# Nanobody edits against UPF0102 protein GX402_05815

The target is UPF0102 protein GX402_05815 from a Bacteroidales bacterium.

Target sequence: MFKNTNKEIGDLGEKIAGKYLISKGYEIVGQNIRWKKYEIDLIIKKDDWLIFVEVKTRKMGAYIPAIESINKNKLQAMSNFADNYIKEIDWNGNIRFDAVIISYSYLTPPIIKHIENLSIE

Starting nanobody, numbered sequentially along the chain: QVQLQESGGGLVQAGGSLRLSCKASGITVSDYIMTWYRQAPGKERELVALILIDGSTITVDSVKGRFTISRDNVQNTVYLEMNNLKPEDTAVYYCNALDPDTNEFYWGQGTQVTVSS

Backbone model:
């Protein structure tokens, strides 16, 4: 049945993440932007920072794991996208990679976790 | 102590309207992400609508255009206006308050909505 389809859950999570980030003072300057084979969920801006955001929405049971990490290959793909994006707009400020994790379950509201400054190591 | 008290449920004919209220004490609703959930018999609890701290709202597709969430900061109350009700809207409706900075949350006890054909 449709109510818990992966697409619907993902679309809801992206809407929540976007509105959450706006409520924290960020400006959304891009959403679901594709360049060649790369795609970025959100591009946001605050002060001298241009921030590339991965949104993850996941269903969790009654026990919520303490830590979620972003796949290294995904972070490299985000970096490749960003390299071309900042050249195209002639961005000279700081850049950052963030994640917003929306953890959804039957027993809790959507729990929002904003992880700032992901490392490419 | 934080308490959320839902009210306004009841029995209504299909096509009718109801307005649910969630009155909060121990918190200020404008500091929280306020959400309406519902749970039909034998089904999992599902999100219906939410209102963020800045007052922006999100409503799920199945009730979009029929249900509206709103907030009254003077009364410290959140509402769910339900129009063009259908039998499949029959459920216990729950209010939830989430602190987006700490992820602490609180549930109300629920109010029954029954839509007859």
């Amino acid at each position: 049945m449709f109510k818990n389809t992966n697409k619907e859950i993902g679309d809801l999570g992206e809407k929540i993440a976007g509105k959450y980030l706006i409520s924290k003072g960020y400006e959304i300057v891009g959403q679901n932007i594709r360049w060649k084979k790369y795609e970025i969920d959100l591009i946001i801006k605050k002060d001298d920072w241009l921030i590339f955001v991965e949104v993850k929405t996941r269903k969790m049971g009654a026990y919520i794991p303490a830590i979620e990490s972003i796949n290294k290959n995904k972070l490299q793909a985000m970096s490749n996208f960003a390299d071309n994006y900042i050249k195209e707009i002639d961005w000279n400020g700081n850049i950052r990679f963030d994640a917003v994790i929306i953890s959804y379950s039957y027993l809790t509201p959507p729990i929002i976790k904003h992880i700032e400054n992901l490392s490419i190591e | 102590q934080v308490q959320l008290q839902e009210s306004g449920g009841g029995l209504v004919q299909a096509g009718g309207s109801l307005r649910l209220s969630c009155k909060a004490s121990g918190i200020t609703v404008s500091d929280y992400i306020m959400t309406w959930y519902r749970q039909a018999p034998g089904k999992e609890r599902e999100l219906v609508a939410l209102i963020l701290i800045d007052g922006s709202t999100i409503t799920v597709d199945s009730v979009k255009g029929r249900f509206t969430i709103s907030r009254d900061n003077v009364q410290n109350t959140v509402y769910l206006e339900m129009n063009n009700l259908k039998p499949e809207d029959t459920a216990v409706y729950y209010c939830n308050a989430l602190d987006p900075d700490t992820n602490e949350f609180y549930w109300g006890q629920g109010t029954q909505v029954t839509v007859s054909s």

All structures here are predicted, and every statement about binding is computed from their interfaces rather than measured.

## The CDR2 and CDR3 loops

Mutant 1 combines L52H in CDR2 with N96W and F105L in CDR3. The starting design, which is the first template, has no reliable pose, so the old residues have no assignable contacts. The mutant underperforms in silico and is set aside. It also lacks a reliable pose, so contacts cannot explain the difference.

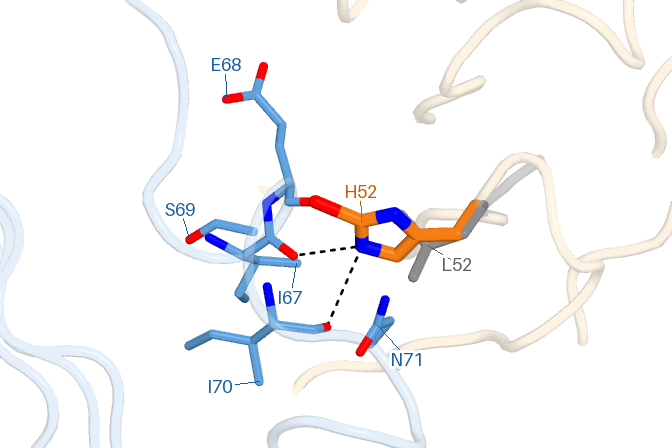
L52H near target I67–N71, with the old binder overlaid on the new pose; old side chains are gray, new ones orange and target residues blue. The close-ups each come from a single predicted structure, whose polar contacts are dashed; the discussion ignores those that don't recur across predictions.

Mutant 2 makes L50I, L52F and I53F in CDR2 of the same unplaced template. Predicted affinity increases greatly, and this becomes the template. A defined pose appears, with binder I50 against target I16, F52 against target I16 and K19, and F53 against target S23. These target residues line one helical face, where aromatic rings plausibly suit the isoleucine and the lysine's aliphatic stem. No single edit can be credited.

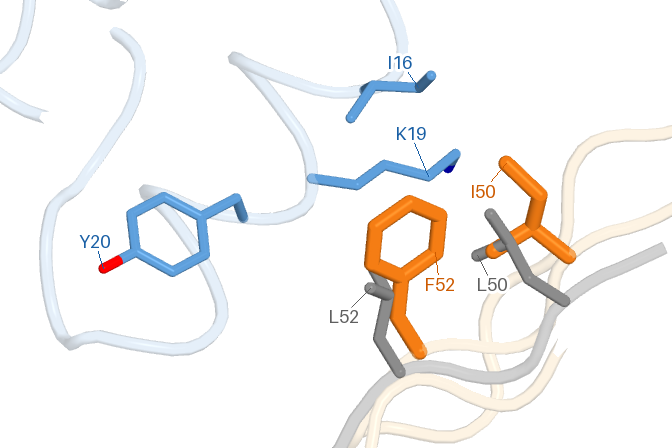
L52F and L50I with target I16, K19 and Y20.

Mutant 3 carries T57S, D101N and F105E. Binder T57 grazes target K19, D101 forms a salt bridge with target K24, and F105 rests on target T108 and P109. Predicted binding is much weaker, and the template is kept. The pose becomes uncertain, possibly because the edits remove an ion pair and put a charge where a ring covered proline.

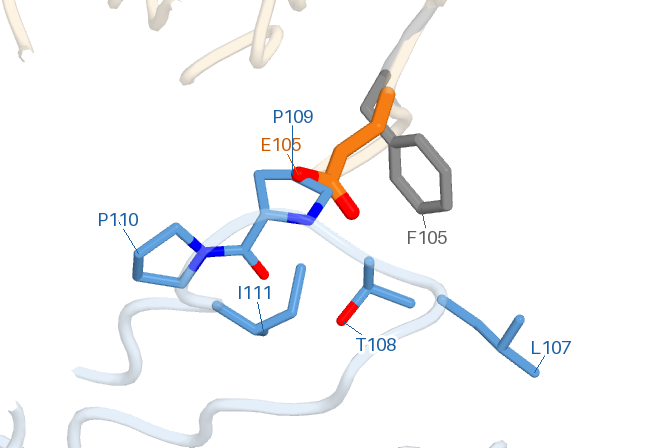
F105E overlaid on the template's pose, with target L107–I111.

Mutant 4 has one CDR3 edit, L98Y, at a leucine that touches target P109. It outperforms the template in silico and replaces it. The tyrosine keeps P109, reaches target I111 and I112, and hydrogen-bonds to the I112 backbone. This isolated gain probably reflects a ring long enough to cover the nonpolar strand, combined with a polar contact to its main chain.

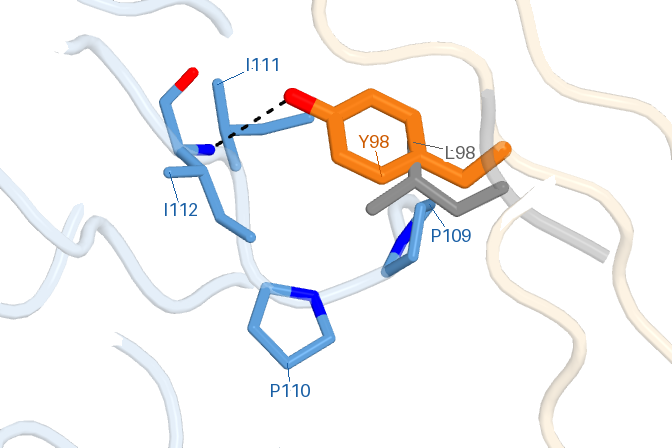
L98Y with target P109–I112.

## CDR2 at the target helix, and neighboring loops

Mutant 5 introduces I33Y in CDR1, with F52E and I58M. Binder I33 lightly contacts target Y20 and I112, F52 lies on target I16, K19 and Y20, and I58 lies on target K15, I16 and K19. The set is predicted to be very harmful and is dropped. No dependable pose remains. Despite the nearby lysines, glutamate is probably a poor replacement for a ring covering I16 and Y20.

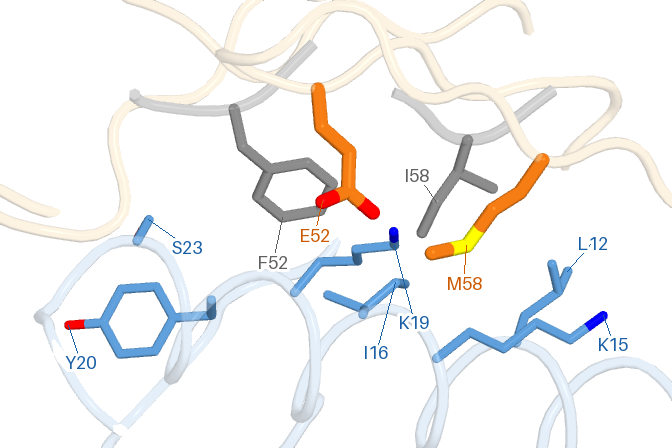
I58M and F52E with target K15, I16, K19 and Y20.

Mutant 6 combines F52Y, D54I and F105W. Binder F52 covers target I16, K19 and Y20, D54 touches target S23, and F105 meets target T108 and P109. It is predicted to bind far more weakly and is discarded. Y52 hydrogen-bonds to the target I16 backbone and packs on K19, Y20 and S23, while I54 adds target I22 and W105 adds target I111. Binder F53, however, loses target Y20. The added contacts may come at the cost of how CDR2 sits on the helix.

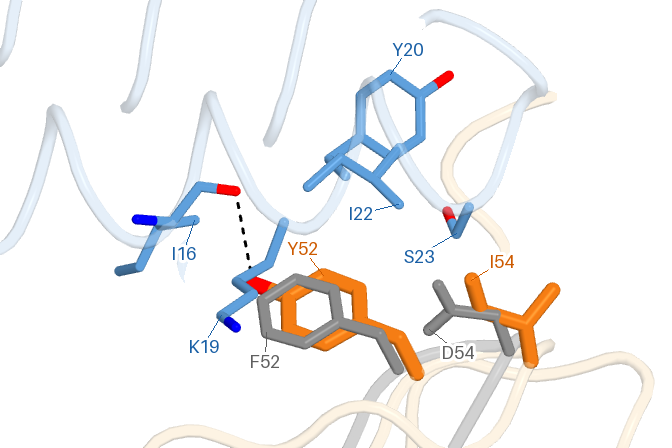
F52Y and D54I with target I16, K19, Y20, I22 and S23.

Mutant 7 makes F52L and I58N, at residues sharing target I16 and K19, and F105D, at the ring over target T108 and P109. Predicted affinity decreases sharply, so the template stands. The model cannot place this binder with confidence, perhaps because both patches lose nonpolar surface at once.

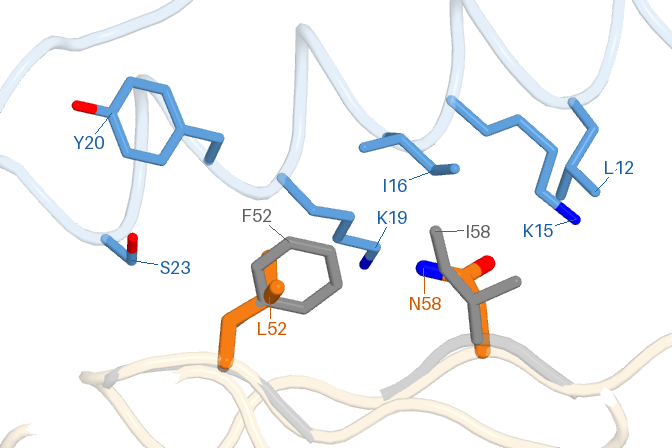
F52L and I58N overlaid on the template's pose, with target K15, I16, K19 and Y20.

Mutant 8 carries V29F, S56N and N96I. Binder V29 in CDR1 has no persistent target contact, S56 brushes target K19, and N96 touches target P109. Predicted binding is stronger, and all three edits pass into the template. F29 still makes no stable contact, N56 packs more fully on K19, and I96 stays on P109. In the framework, Y37 gains a hydrogen bond to the target T108 backbone, and W107 gains packing on target L107. A nonpolar neighbor for the proline may help seat this loop, although the edits are not separated.

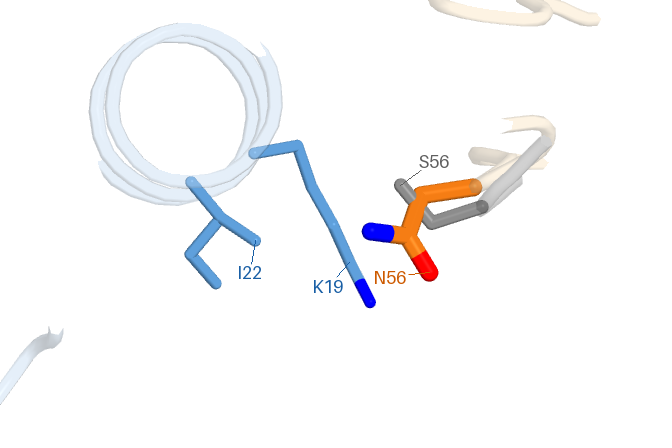
S56N with target K19 and I22.

Mutant 9 restores three starting residues through I50L, F52L and I96N. Binder I50 and F52 share target I16, F52 also covers target K19 and Y20, and I96 touches target P109. The mutant underperforms by a wide margin in silico and is not kept. Neither leucine holds I16, although N96 still meets P109. Binder F53 loses target S23 and K24, and Y37 loses its P109 packing. Side-chain shape thus seems to matter on the helix, beyond hydrophobicity alone.

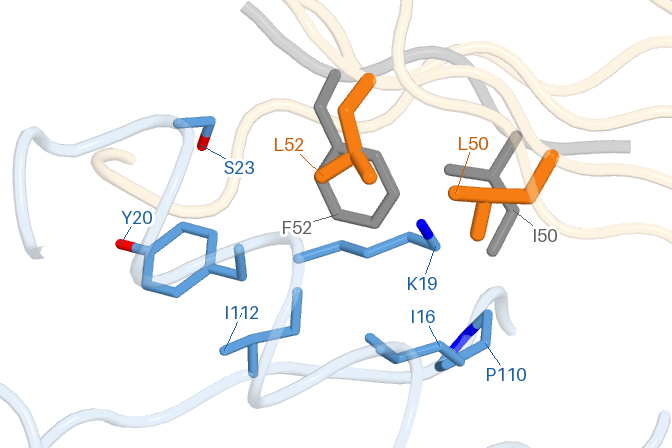
F52L and I50L with target I16, K19, Y20 and S23.

Mutant 10 combines F53R, I58H and Y98L. Binder F53 spans target Y20, S23 and K24, I58 covers target K15, I16 and K19, and Y98 engages target P109, I111 and I112. Predicted affinity decreases steeply, leaving the template in place. The pose shifts: R53 hydrogen-bonds to target S23, H58 moves to target L12, L98 keeps only P109, and F52 loses target Y20. New polar contacts, including a salt bridge from binder E44 to target K59, apparently cannot replace the lost packing.

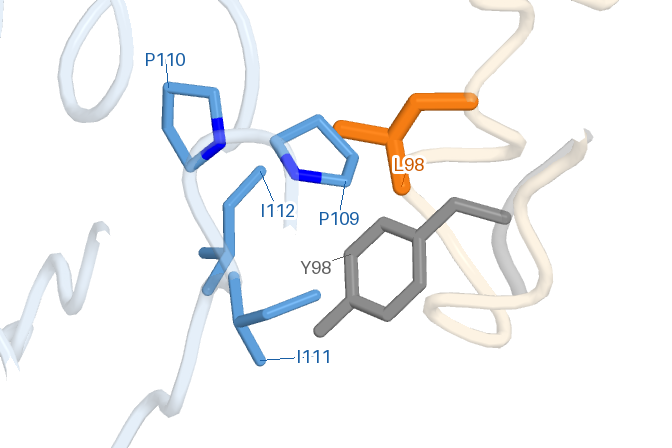
Y98L with target P109–I112.

Mutant 11 makes F52W and F53H, at the rings lining the helix from target I16 to K24, and D101Q, at the acid paired with K24. It is predicted to bind much more weakly and is rejected. W52 keeps the old contacts and adds target S23, but H53 only grazes S23 and Q101 only grazes K24. Binder D54 also loses S23. A larger ring at 52 does not seem to compensate for a looser hold on the helix end.

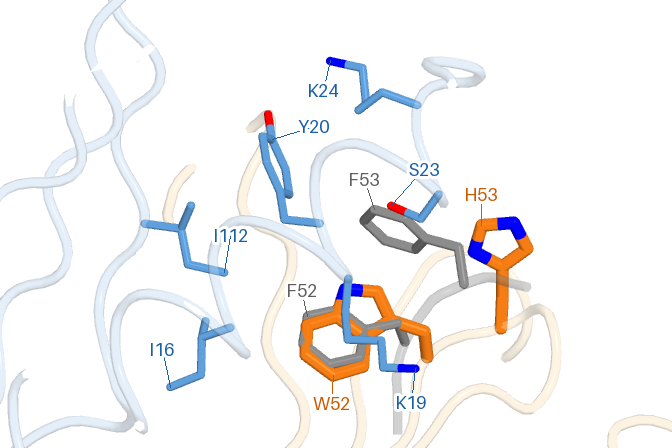
F52W and F53H with target I16, K19, Y20, S23 and K24.

## CDR3 at the target loop and strand, with CDR2

Mutant 12 has the single edit F105Y, at the ring on target T108 and P109. It is predicted to be harmless, with essentially unchanged binding, and the template retains phenylalanine. Tyrosine keeps both contacts and adds target I111. The shared ring probably does the useful work, with the hydroxyl merely tolerated.

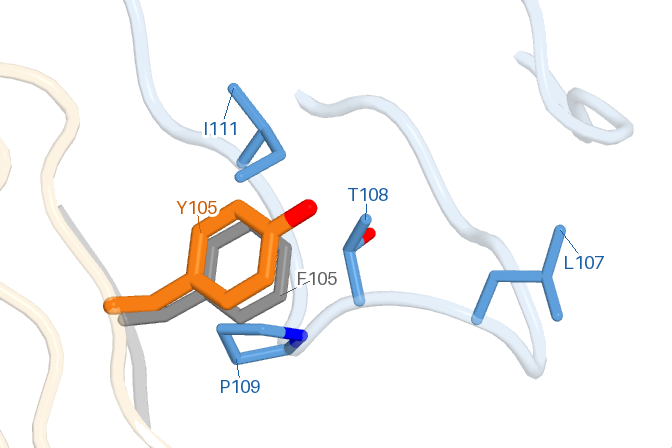
F105Y with target L107, T108, P109 and I111.

Mutant 13 carries F52L, F53I and F105E, replacing the two rings on the target helix and the ring on target T108 and P109. Predicted binding is far weaker, and the edits are dropped. No pose is well supported, consistent with a need for broad nonpolar cover at one or both patches.

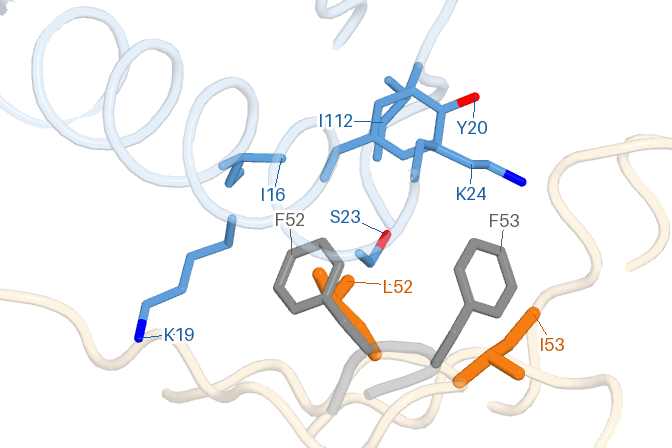
F52L and F53I with target I16, K19, Y20, S23 and K24.

Mutant 14 alters CDR3 through Y98T, D101G and F105N. The old residues respectively engage target P109, I111 and I112, pair with target K24, and cover target T108 and P109. The combination is predicted to be strongly harmful and goes no further. The binder's placement becomes unreliable, probably because these smaller side chains give up much of the loop's packing along with its salt bridge.

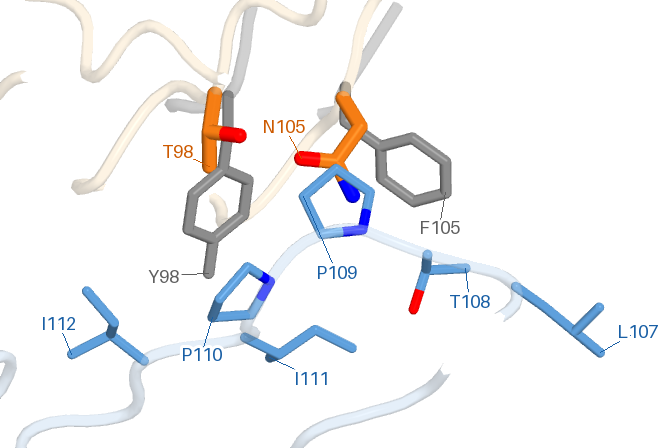
Y98T and F105N with target L107–I112.

Mutant 15 makes I50L, I96N and Y98L. Binder I50 touches target I16, I96 and Y98 share target P109, and Y98 extends to target I111 and I112. It underperforms severely in silico, and the template holds. L50 scarcely reaches I16, N96 and L98 touch only P109, and F53 loses target Y20 and K24. Binder R38 and E46 pick up target F2, and N103 packs on I111. The lost tyrosine contacts likely contribute to the decline, in line with mutant 4.

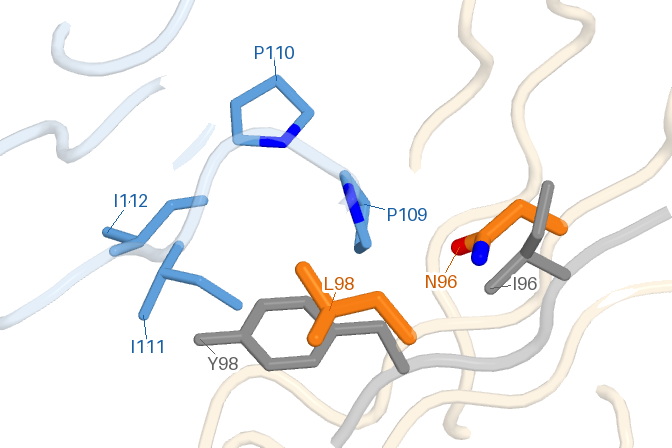
Y98L and I96N with target P109–I112.

Mutant 16 combines D54N, D101W and F105Y, at residues that respectively touch target S23, pair with target K24, and cover target T108 and P109. Predicted affinity decreases, and the mutant is not adopted. N54 keeps S23 and Y105 again adds target I111, but W101 finds no lasting partner and F53 loses K24. Since F105Y alone is neutral, the missing salt bridge is a likely cause, though D54N may contribute.

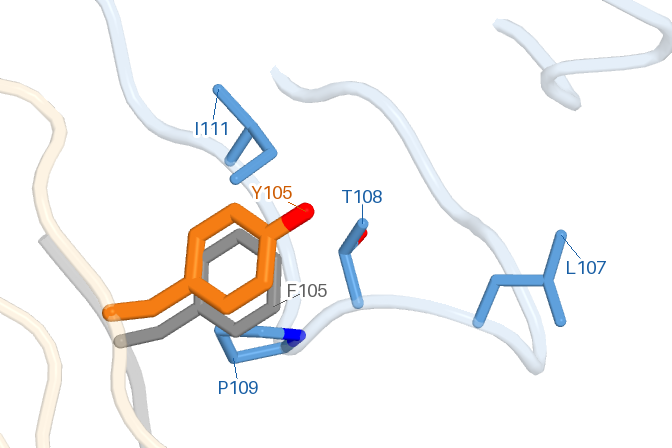
F105Y with target L107, T108, P109 and I111.

Mutant 17 carries N56F, N103H and F105L. Binder N56 lies on target K19, N103 skims target I111, and F105 covers target T108 and P109. It is predicted to bind far more weakly, so the template is unchanged. The new residues keep similar contacts, and binder D54 trades target S23 for a salt bridge with K19. Binder F53 loses target Y20 and K24, which may matter more, but the contacts do not show which edit is responsible.

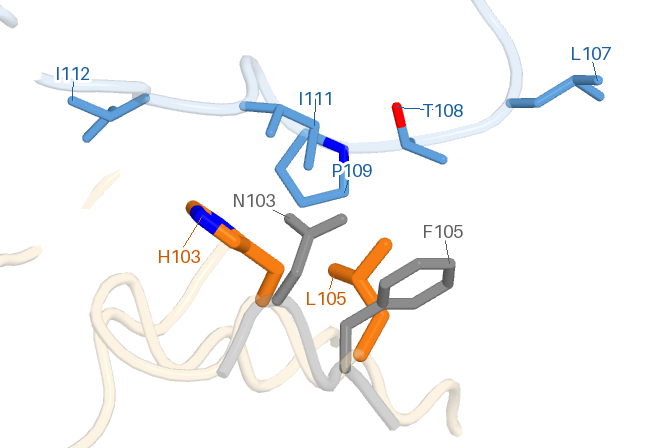
F105L and N103H with target L107, T108, P109, I111 and I112.

## The complete interface

The best design is mutant 8, which carries V29F, L50I, L52F, I53F, S56N, N96I and L98Y. It has a confidently modelled interface and is predicted to bind far more tightly than the start.

Final nanobody: QVQLQESGGGLVQAGGSLRLSCKASGITFSDYIMTWYRQAPGKERELVAIIFFDGNTITVDSVKGRFTISRDNVQNTVYLEMNNLKPEDTAVYYCIAYDPDTNEFYWGQGTQVTVSS

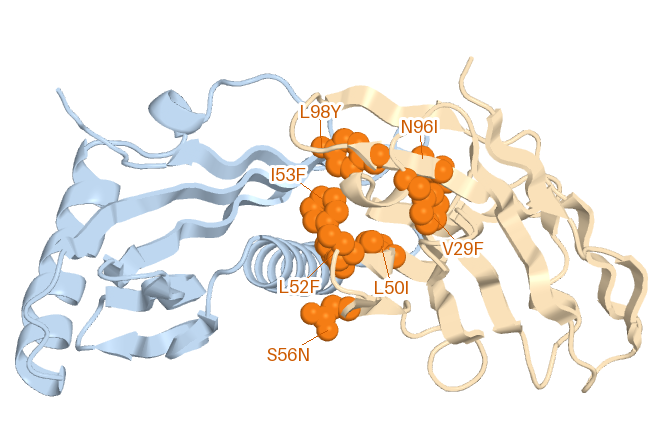
The final complex, with the target pale blue, the binder pale orange and side chains that differ from the start as orange spheres.

The predictions favor a binder that covers two largely nonpolar patches. On the target helix from K15 to K24, they favor phenylalanines at binder 52 and 53, isoleucines at 50 and 58, and an acid at 101 to pair with target K24. On the target loop and strand from L107 to I112, they favor tyrosine at binder 98, isoleucine at 96, and phenylalanine or tyrosine at 105. Framework Y37 and W107 add hydrogen bonds to that loop's backbone. Only the preferences at 98 and 105 rest on single edits; the others are inferred from combinations and contacts.

The predictions disfavor combinations that replace these rings with smaller or charged side chains, remove the acid at 101, or enlarge binder F52 to tyrosine or tryptophan. Extra contacts are not enough in themselves, particularly when binder F53 loses its hold on target Y20 or K24.